# Minibinder mutations against an IRS-type PTB domain-containing protein

The target was an IRS-type PTB domain-containing protein from Neoptera.

Target sequence: IFINNSFFCFLLSPDCLHLQLYRDSKDRYKHGQTKASLSLQHFLGVESGFTLDKESNTIAIICQDVIVVLAFDTRERLIQWQVKISTNLGDDIQYLILVSSAPSKAKVSTGPARMHVQDHRFCLTTGVPPRLAGLWEIGHLRRYGVVDNRFCFEGGSQCGKGEGLYVLVTDQGDEITHTLKVASQGKLVTKRRPVARKLSALDSPRKLSPRP

Starting minibinder: QSDDDIQVDIRNPDGQRVVLIYNLPALADLTSDTTIVAMKDRNGRITTYEVTLRKDADGRWSATVRELN

Computed backbone of the complex, before any changes:
């Protein structure tokens, strides 16, 4: 029920992955009561090493409903947590970009941002600590690709407030295009995969309780 | 100050820190939300905090933090 960490606890259970910000060690068994726990099925990515006040051993776990920022007194603890997060939640593919234009309805500001691609989705984060600026399902994009020296994407009608045309300044437009194509096909390869795969049963699907 | 998020900063007496940045649009269907944060210090002592987000009648979110014993 408890994880060996001096100031933060994950609860990892056989049937789901949760970041348990504990109220009660038995909350998992009371069923249907997941309001007191963070479901990391909404995981979008990780940022680390940013300065938060005077602390630099930092990690931000980016989820759709909340971003969890941890600060550690040592680099060793930061690295231990980076490994735990990568092993249990996976990795994201990241691009540093400049938002050149966005639909006014989207409330995505122009300026520096980081793109996180994970599973079938991508998001943009801004600021220090990072804040979620937008989230898109790749399958709901009307189109995307490189135009001149810019990466552009257009959210379709299912994107809600994310609908419309976005223009990003980047020298990685071809890489982004390729990554989104691979992700839309369910073939995204992340950097976290240790190759010790004798326990293939660990790849079995799990039932998770996503938050809206 | 942002209309789209609320930040809760928790620091125990040992200086360990957790910051929660809630995406308020993702909570649009709720009027309240509760998160329990447990932080284990170097001596193995666990300090537990209750974070309560609440939306008032005007639709404005606010947060309170309470240490649990």
């Amino acid at each position: 029920i408890f994880i060996n960490n001096s100031f933060f606890c994950f609860l990892l259970s056989p049937d789901c992955l949760h970041l348990q910000l504990y109220r009660d060690s038995k909350d998992r068994y009371k069923h249907g009561q997941t309001k007191a726990s963070l479901s990391l099925q909404h995981f979008l990515g990780v940022e680390s090493g940013f300065t938060l006040d005077k602390e630099s051993n930092t990690i931000a776990i980016i989820c759709q409903d909340v971003i969890v920022v941890l600060a550690f007194d040592t680099r060793e603890r930061l690295i231990q947590w980076q490994v735990k997060i990568s092993t249990n939640l996976g990795d994201d593919i990241q691009y540093l970009i400049l938002v050149s234009s966005a639909p006014s309805k989207a409330k995505v500001s122009t300026g520096p941002a980081r793109m996180h691609v994970q599973d079938h989705r991508f998001c943009l984060t801004t600021g220090v600590p990072p804040r979620l600026a937008g989230l898109w399902e790749i399958g709901h994009l009307r189109r995307y690709g490189v135009v001149d020296n810019r990466f552009c994407f257009e959210g379709g009608s299912q994107c809600g407030k994310g609908e419309g045309l976005y223009v990003l300044v980047t020298d990685q437009g071809d890489e982004i295009t390729h990554t989104l194509k691979v992700a839309s096909q369910g073939k995204l390869v992340t950097k976290r995969r240790p190759v010790a795969r004798k326990l293939s049963a660990l790849d079995s699907p799990r039932k998770l309780s996503p938050r809206p | 100050q942002s209309d789209d998020d609320i930040q809760v900063d928790i620091r125990n007496p040992d200086g360990q820190r957790v910051v929660l940045i809630y995406n308020l649009p993702a909570l649009a269907d709720l009027t309240s939300d509760t998160t329990i944060v447990a932080m284990k210090d170097r001596n193995g002592r666990i300090t537990t905090y209750e974070v309560t987000l609440r939306k008032d009648a005007d639709g404005r979110w606010s947060a309170t933090v309470r240490e649990l014993n």

All structures and outcomes here are computed predictions, and none was checked by experiment.

## Round 1: D41N

The D41N variant was predicted to bind far less tightly than its parent, the starting design. D41, in the binder's third strand, had no stable contact with the target, yet replacing its carboxylate with an amide left no reliable binding pose. The contacts did not explain this.

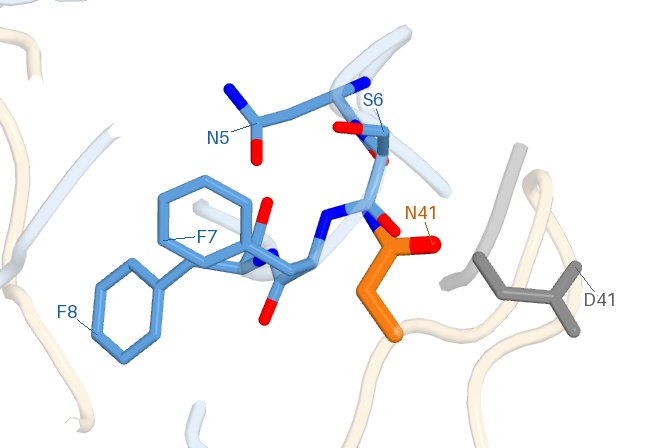
Binder mutation D41N overlaid on the parent's pose near target N5, S6, F7 and F8, with the old side chain gray, the new one orange and target residues blue. Each close-up shows one of several predicted models, with close polar atoms joined by dashes; a bond that most other predictions lack is treated as absent in the text.

## Round 2: Y22W

Y22W against the parent gave the parent a large advantage in predicted binding. Binder Y22, in the second strand, had rested against target V66. With tryptophan there, the binder could not be placed with confidence, perhaps because the larger ring fitted that surface poorly.

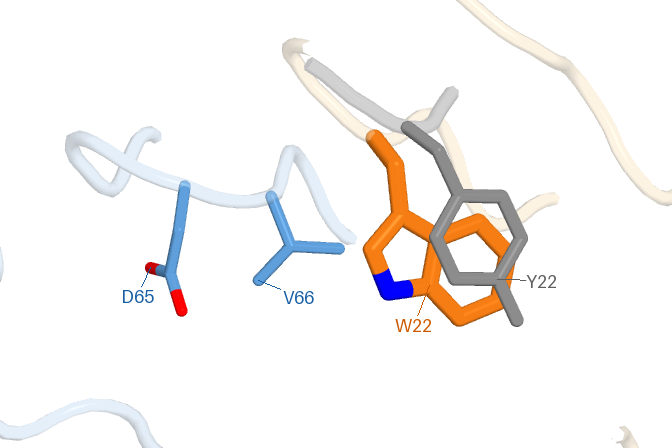
Binder mutation Y22W beside target D65 and V66.

## Round 3: R17A

R17A sharply reduced predicted affinity. Binder R17, in the second strand, had lain against target L52, formed a salt bridge with D53 and shared a backbone hydrogen bond with A71. The variant had no dependable pose. Alanine can still make backbone bonds, so losing arginine's reach and charge was the likelier cause.

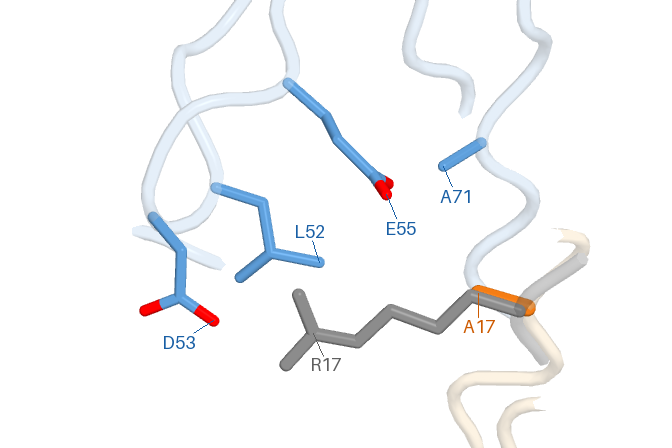
Binder mutation R17A overlaid on the parent's pose, with target L52, D53, E55 and A71.

## Round 4: Q16W

Adding Q16W to the parent improved its modelled grip on the target. Binder Q16, in the second strand, had made no lasting contact, whereas W16 settled against target F72 and R77 as the pose shifted. A broad indole suits both an aromatic neighbour and an arginine's flat, charged end, which plausibly explained the gain. This variant became the parent.

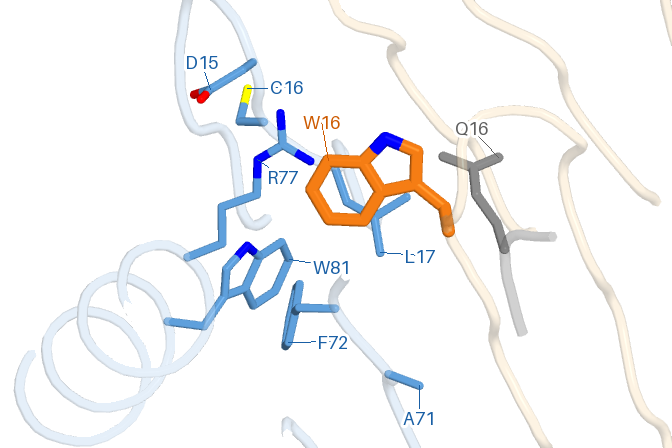
Binder mutation Q16W near target A71, F72, R77 and W81.

## Round 5: I36Y

I36Y was expected to make binding much weaker. Binder I36, in the third strand, had no steady partner on the target, and the tyrosine variant yielded no trustworthy pose. The bulky ring may have been hard to accommodate, though no lost contact accounted for the result.

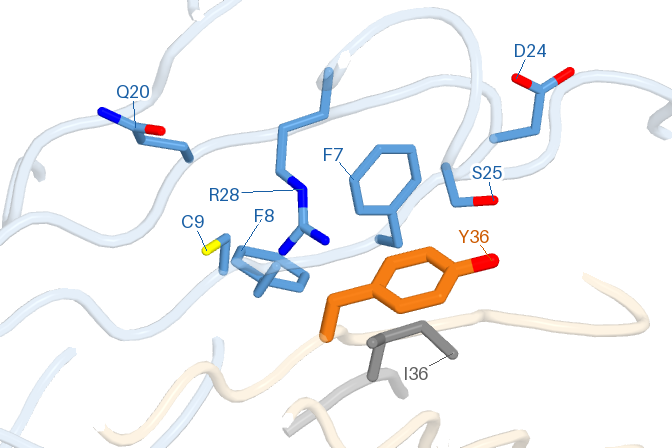
Binder mutation I36Y near target F7, F8, C9 and Q20.

## Round 6: Y22Q

The Y22Q variant was predicted to bind far more loosely than the parent. Glutamine removed the second-strand ring that had met target V66, and no convincing pose remained. Together with Y22W, this suggested that tyrosine's particular size and shape mattered.

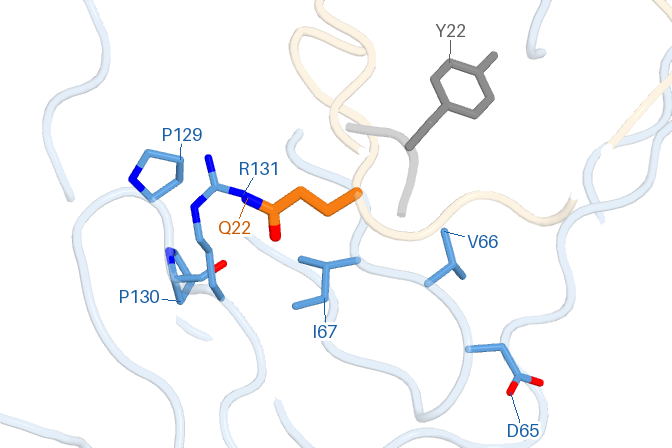
Binder mutation Y22Q with target D65, V66, I67 and P129.

## Round 7: L20I

Between L20I and the parent, computed binding strongly favored the parent. Binder L20, in the second strand, had nestled against target V68, while the variant's placement was uncertain. Isoleucine is similarly hydrophobic but branches nearer the backbone, so shape was the probable difficulty.

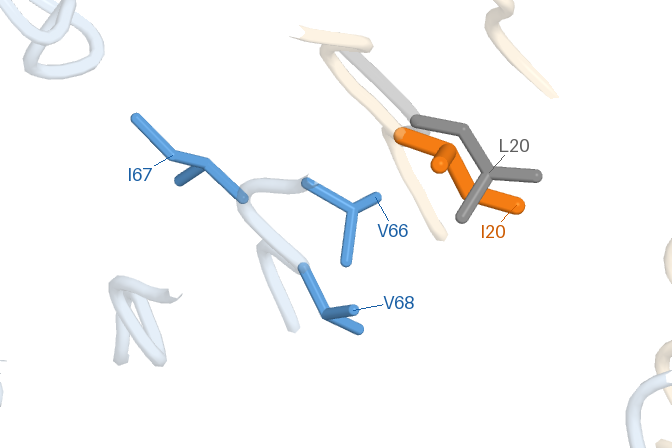
Binder mutation L20I beside target V66, I67 and V68.

## Round 8: I36L

I36L was roughly neutral for predicted affinity. Unlike I36, the new third-strand leucine touched target F7 and made a backbone hydrogen bond with C9. Elsewhere, binder D4 lost contact with target K107, and these changes may have offset each other. The parent was kept.

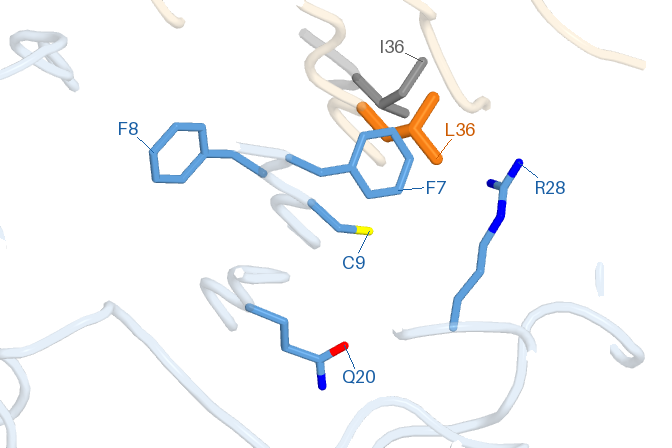
Binder mutation I36L near target F7, F8 and C9.

## Round 9: R11F

Putting R11F into the parent greatly loosened its modelled hold. Binder R11, in the first strand, had formed a salt bridge with target E55, but F11 found no steady partner. The pose moved and binder T35 met target L38, apparently a poor exchange for the charge pair.

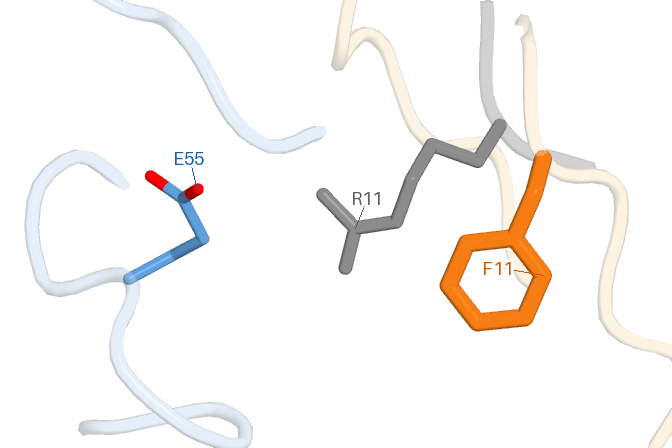
Binder mutation R11F beside target E55.

## Round 10: D5E

D5E was expected to strengthen binding. Binder D5, in the first strand, had both leaned on target R131 and formed a salt bridge with it; E5 kept only the bridge. In the shifted pose, binder I21 gained side-chain contact with target I67, and binder R42 no longer sat near the like charge of target R77. Binder D4's contact with target K107 and binder Q7's hydrogen bond to R131 were lost.

The longer acid may have let the binder sit more favorably while preserving the charge pair. The new parent carried Q16W and D5E.

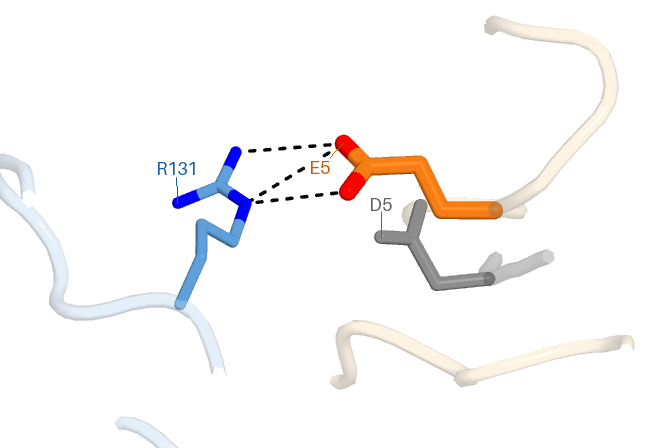
Binder mutation D5E beside target R131.

## Round 11: Y22Q

Made in the new parent, the Y22Q variant was predicted to bind far less tightly than that parent. Binder Y22 had still rested on target V66, and glutamine again left the pose unresolved. E5 evidently did not relieve the dependence on this ring.

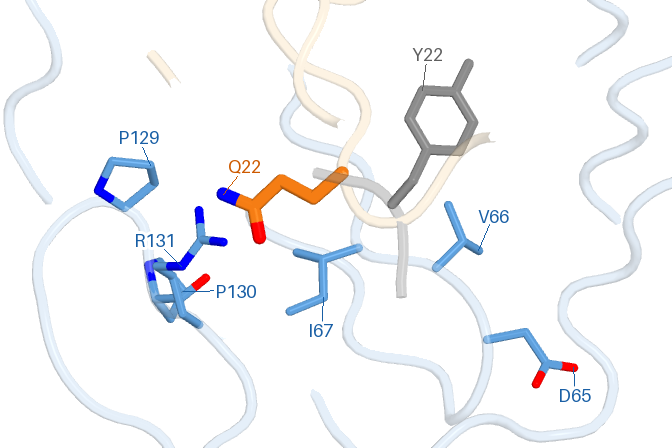
Binder mutation Y22Q in the E5 background, with target D65, V66, I67 and R131.

## Round 12: E5S

E5S against the parent went heavily to the parent in predicted binding. Serine replaced the first-strand salt bridge to target R131 with a hydrogen bond. As the pose shifted, binder Q7 regained its bond to R131, but binder W16 lost target R77 and binder I21 lost its side-chain contact with target I67. Neutral hydrogen bonds seemed unable to stand in for the acid.

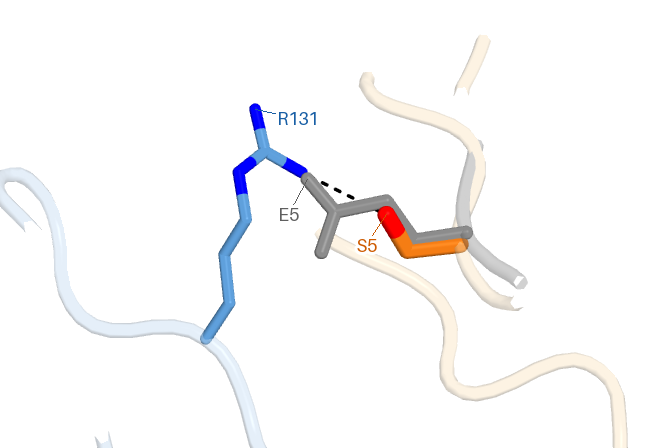
Binder mutation E5S beside target R131, with the parent overlaid on the variant's pose.

## Round 13: W16E

W16E lowered predicted affinity. Binder W16 had covered target F72 and R77. In an altered pose, E16 touched F72 and D73 and formed a salt bridge with R77, but also brought its negative charge close to that of D73. This repulsion and the missing ring probably outweighed the new bridge.

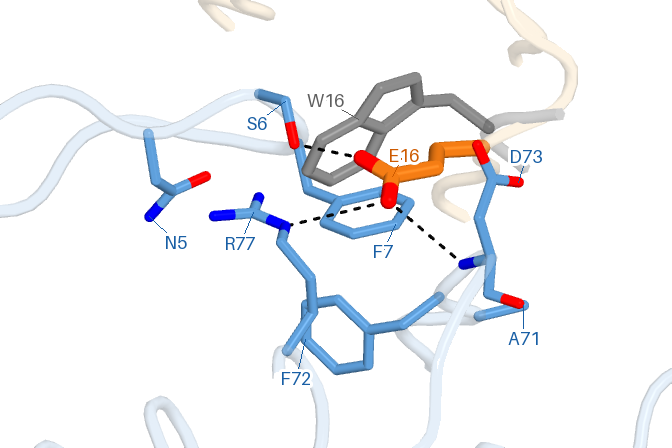
Binder mutation W16E among target F72, D73 and R77.

## Round 14: I36V

Introducing I36V weakened the parent's computed grip. Binder I36 had no persistent contact, and the smaller valine only grazed target F8, C9 and F10 in a shifted pose. With leucine tolerated and tyrosine not, this third-strand position seemed to prefer a mid-sized aliphatic side chain, for reasons the contacts left unclear.

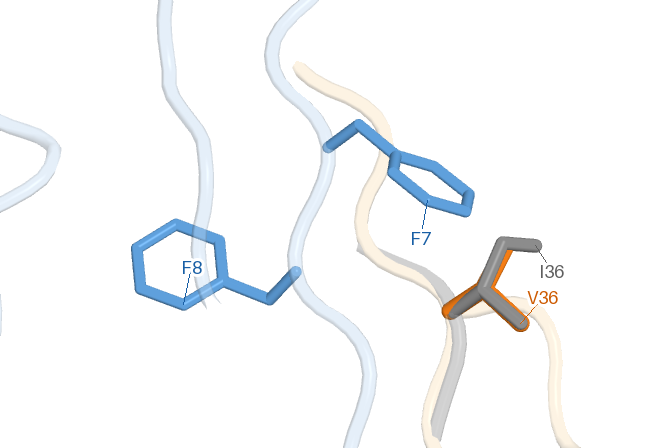
Binder mutation I36V near target F7 and F8, with the parent overlaid on the variant's pose.

## Round 15: K40L

K40L was expected to make binding weaker. Binder K40, in the third strand, had not engaged the target steadily. Leucine merely brushed the target stretch from S13 to H18 as the pose changed, so the added hydrophobic surface seemed to find no snug site. Why this fell below the parent was not evident from the contacts.

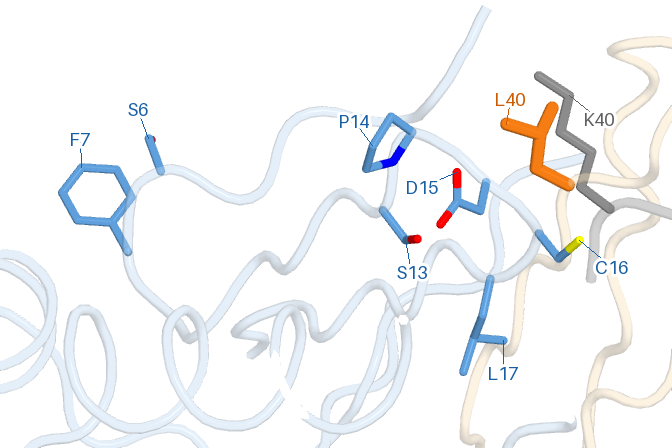
Binder mutation K40L near target S13, P14, D15, C16 and L17.

## Round 16: W16Q

The W16Q variant was predicted to bind much less tightly than the parent. Restoring the original glutamine removed the indole that had lain against target F72 and R77, and no credible pose emerged. This supported round 4 and showed that the modelled complex relied on W16 even with E5 present.

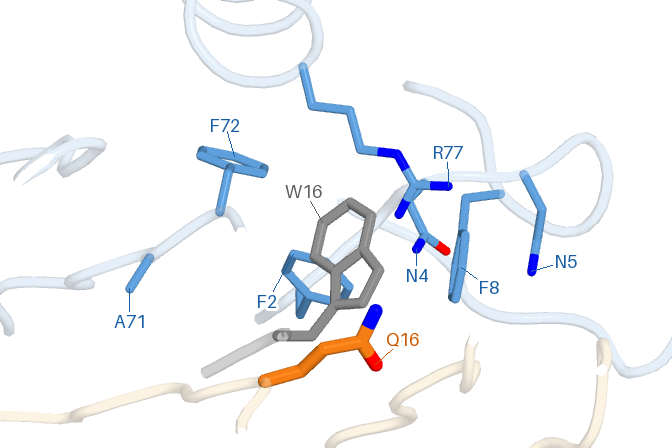
Binder mutation W16Q near target A71, F72 and R77.

## Round 17: R54K

R54K and the parent were about tied in predicted binding. Neither residue at this fourth-strand binder position held a steady contact with the target, although the pose shifted. A charge-preserving swap outside the interface plausibly mattered little, and the parent was kept.

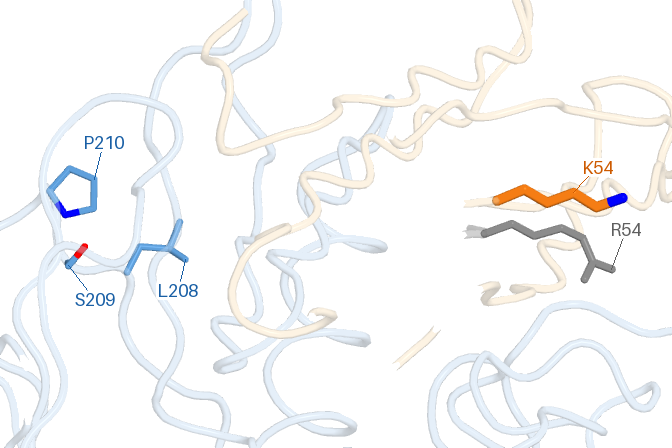
Binder mutation R54K, with target L208, S209 and P210.

## The best design and what this target favors

The best design carried Q16W and D5E. It was predicted to bind far better than the start, with a confidently modelled interface.

Final sequence: QSDDEIQVDIRNPDGWRVVLIYNLPALADLTSDTTIVAMKDRNGRITTYEVTLRKDADGRWSATVRELN

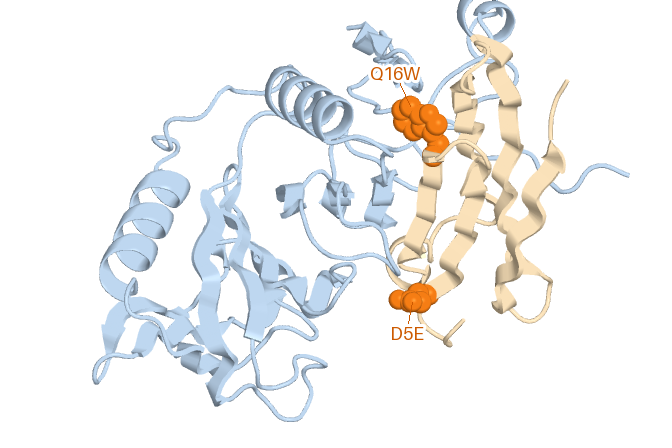
The final complex, with the target pale blue, the binder pale orange and the side chains changed from the start shown as orange spheres.

The predictions favored an interface built on the binder's second strand. Binder R17, V19, I21 and N23 made backbone hydrogen bonds to target A71, V69, I67 and D65, respectively. Binder V18, L20 and Y22 lay against target L70, V68 and V66, while I21 also met P129 and R131. Further contacts, never probed by mutation, included binder L30 with target R206, binder T34 with target A36 and S37, and binder A38 with the target's Y22.

Among the side chains tried, the predictions preferred tryptophan at binder position 16 against target F72 and R77, leucine at 20 and tyrosine at 22. They also favored complementary charges: an acid at 5 for target R131, with glutamate ahead of aspartate, and arginines at 11 and 17 for the target's acidic loop. In the final model both arginines paired with D53, and R17 also reached E55.

The predictions argued against removing those charges, placing an acid at 16 beside target D73, or reshaping positions 20 and 22. Binder positions without steady contacts were not necessarily free to change either: I36L and R54K were tolerated, but the models favored retaining K40, D41 and a mid-sized aliphatic side chain at 36.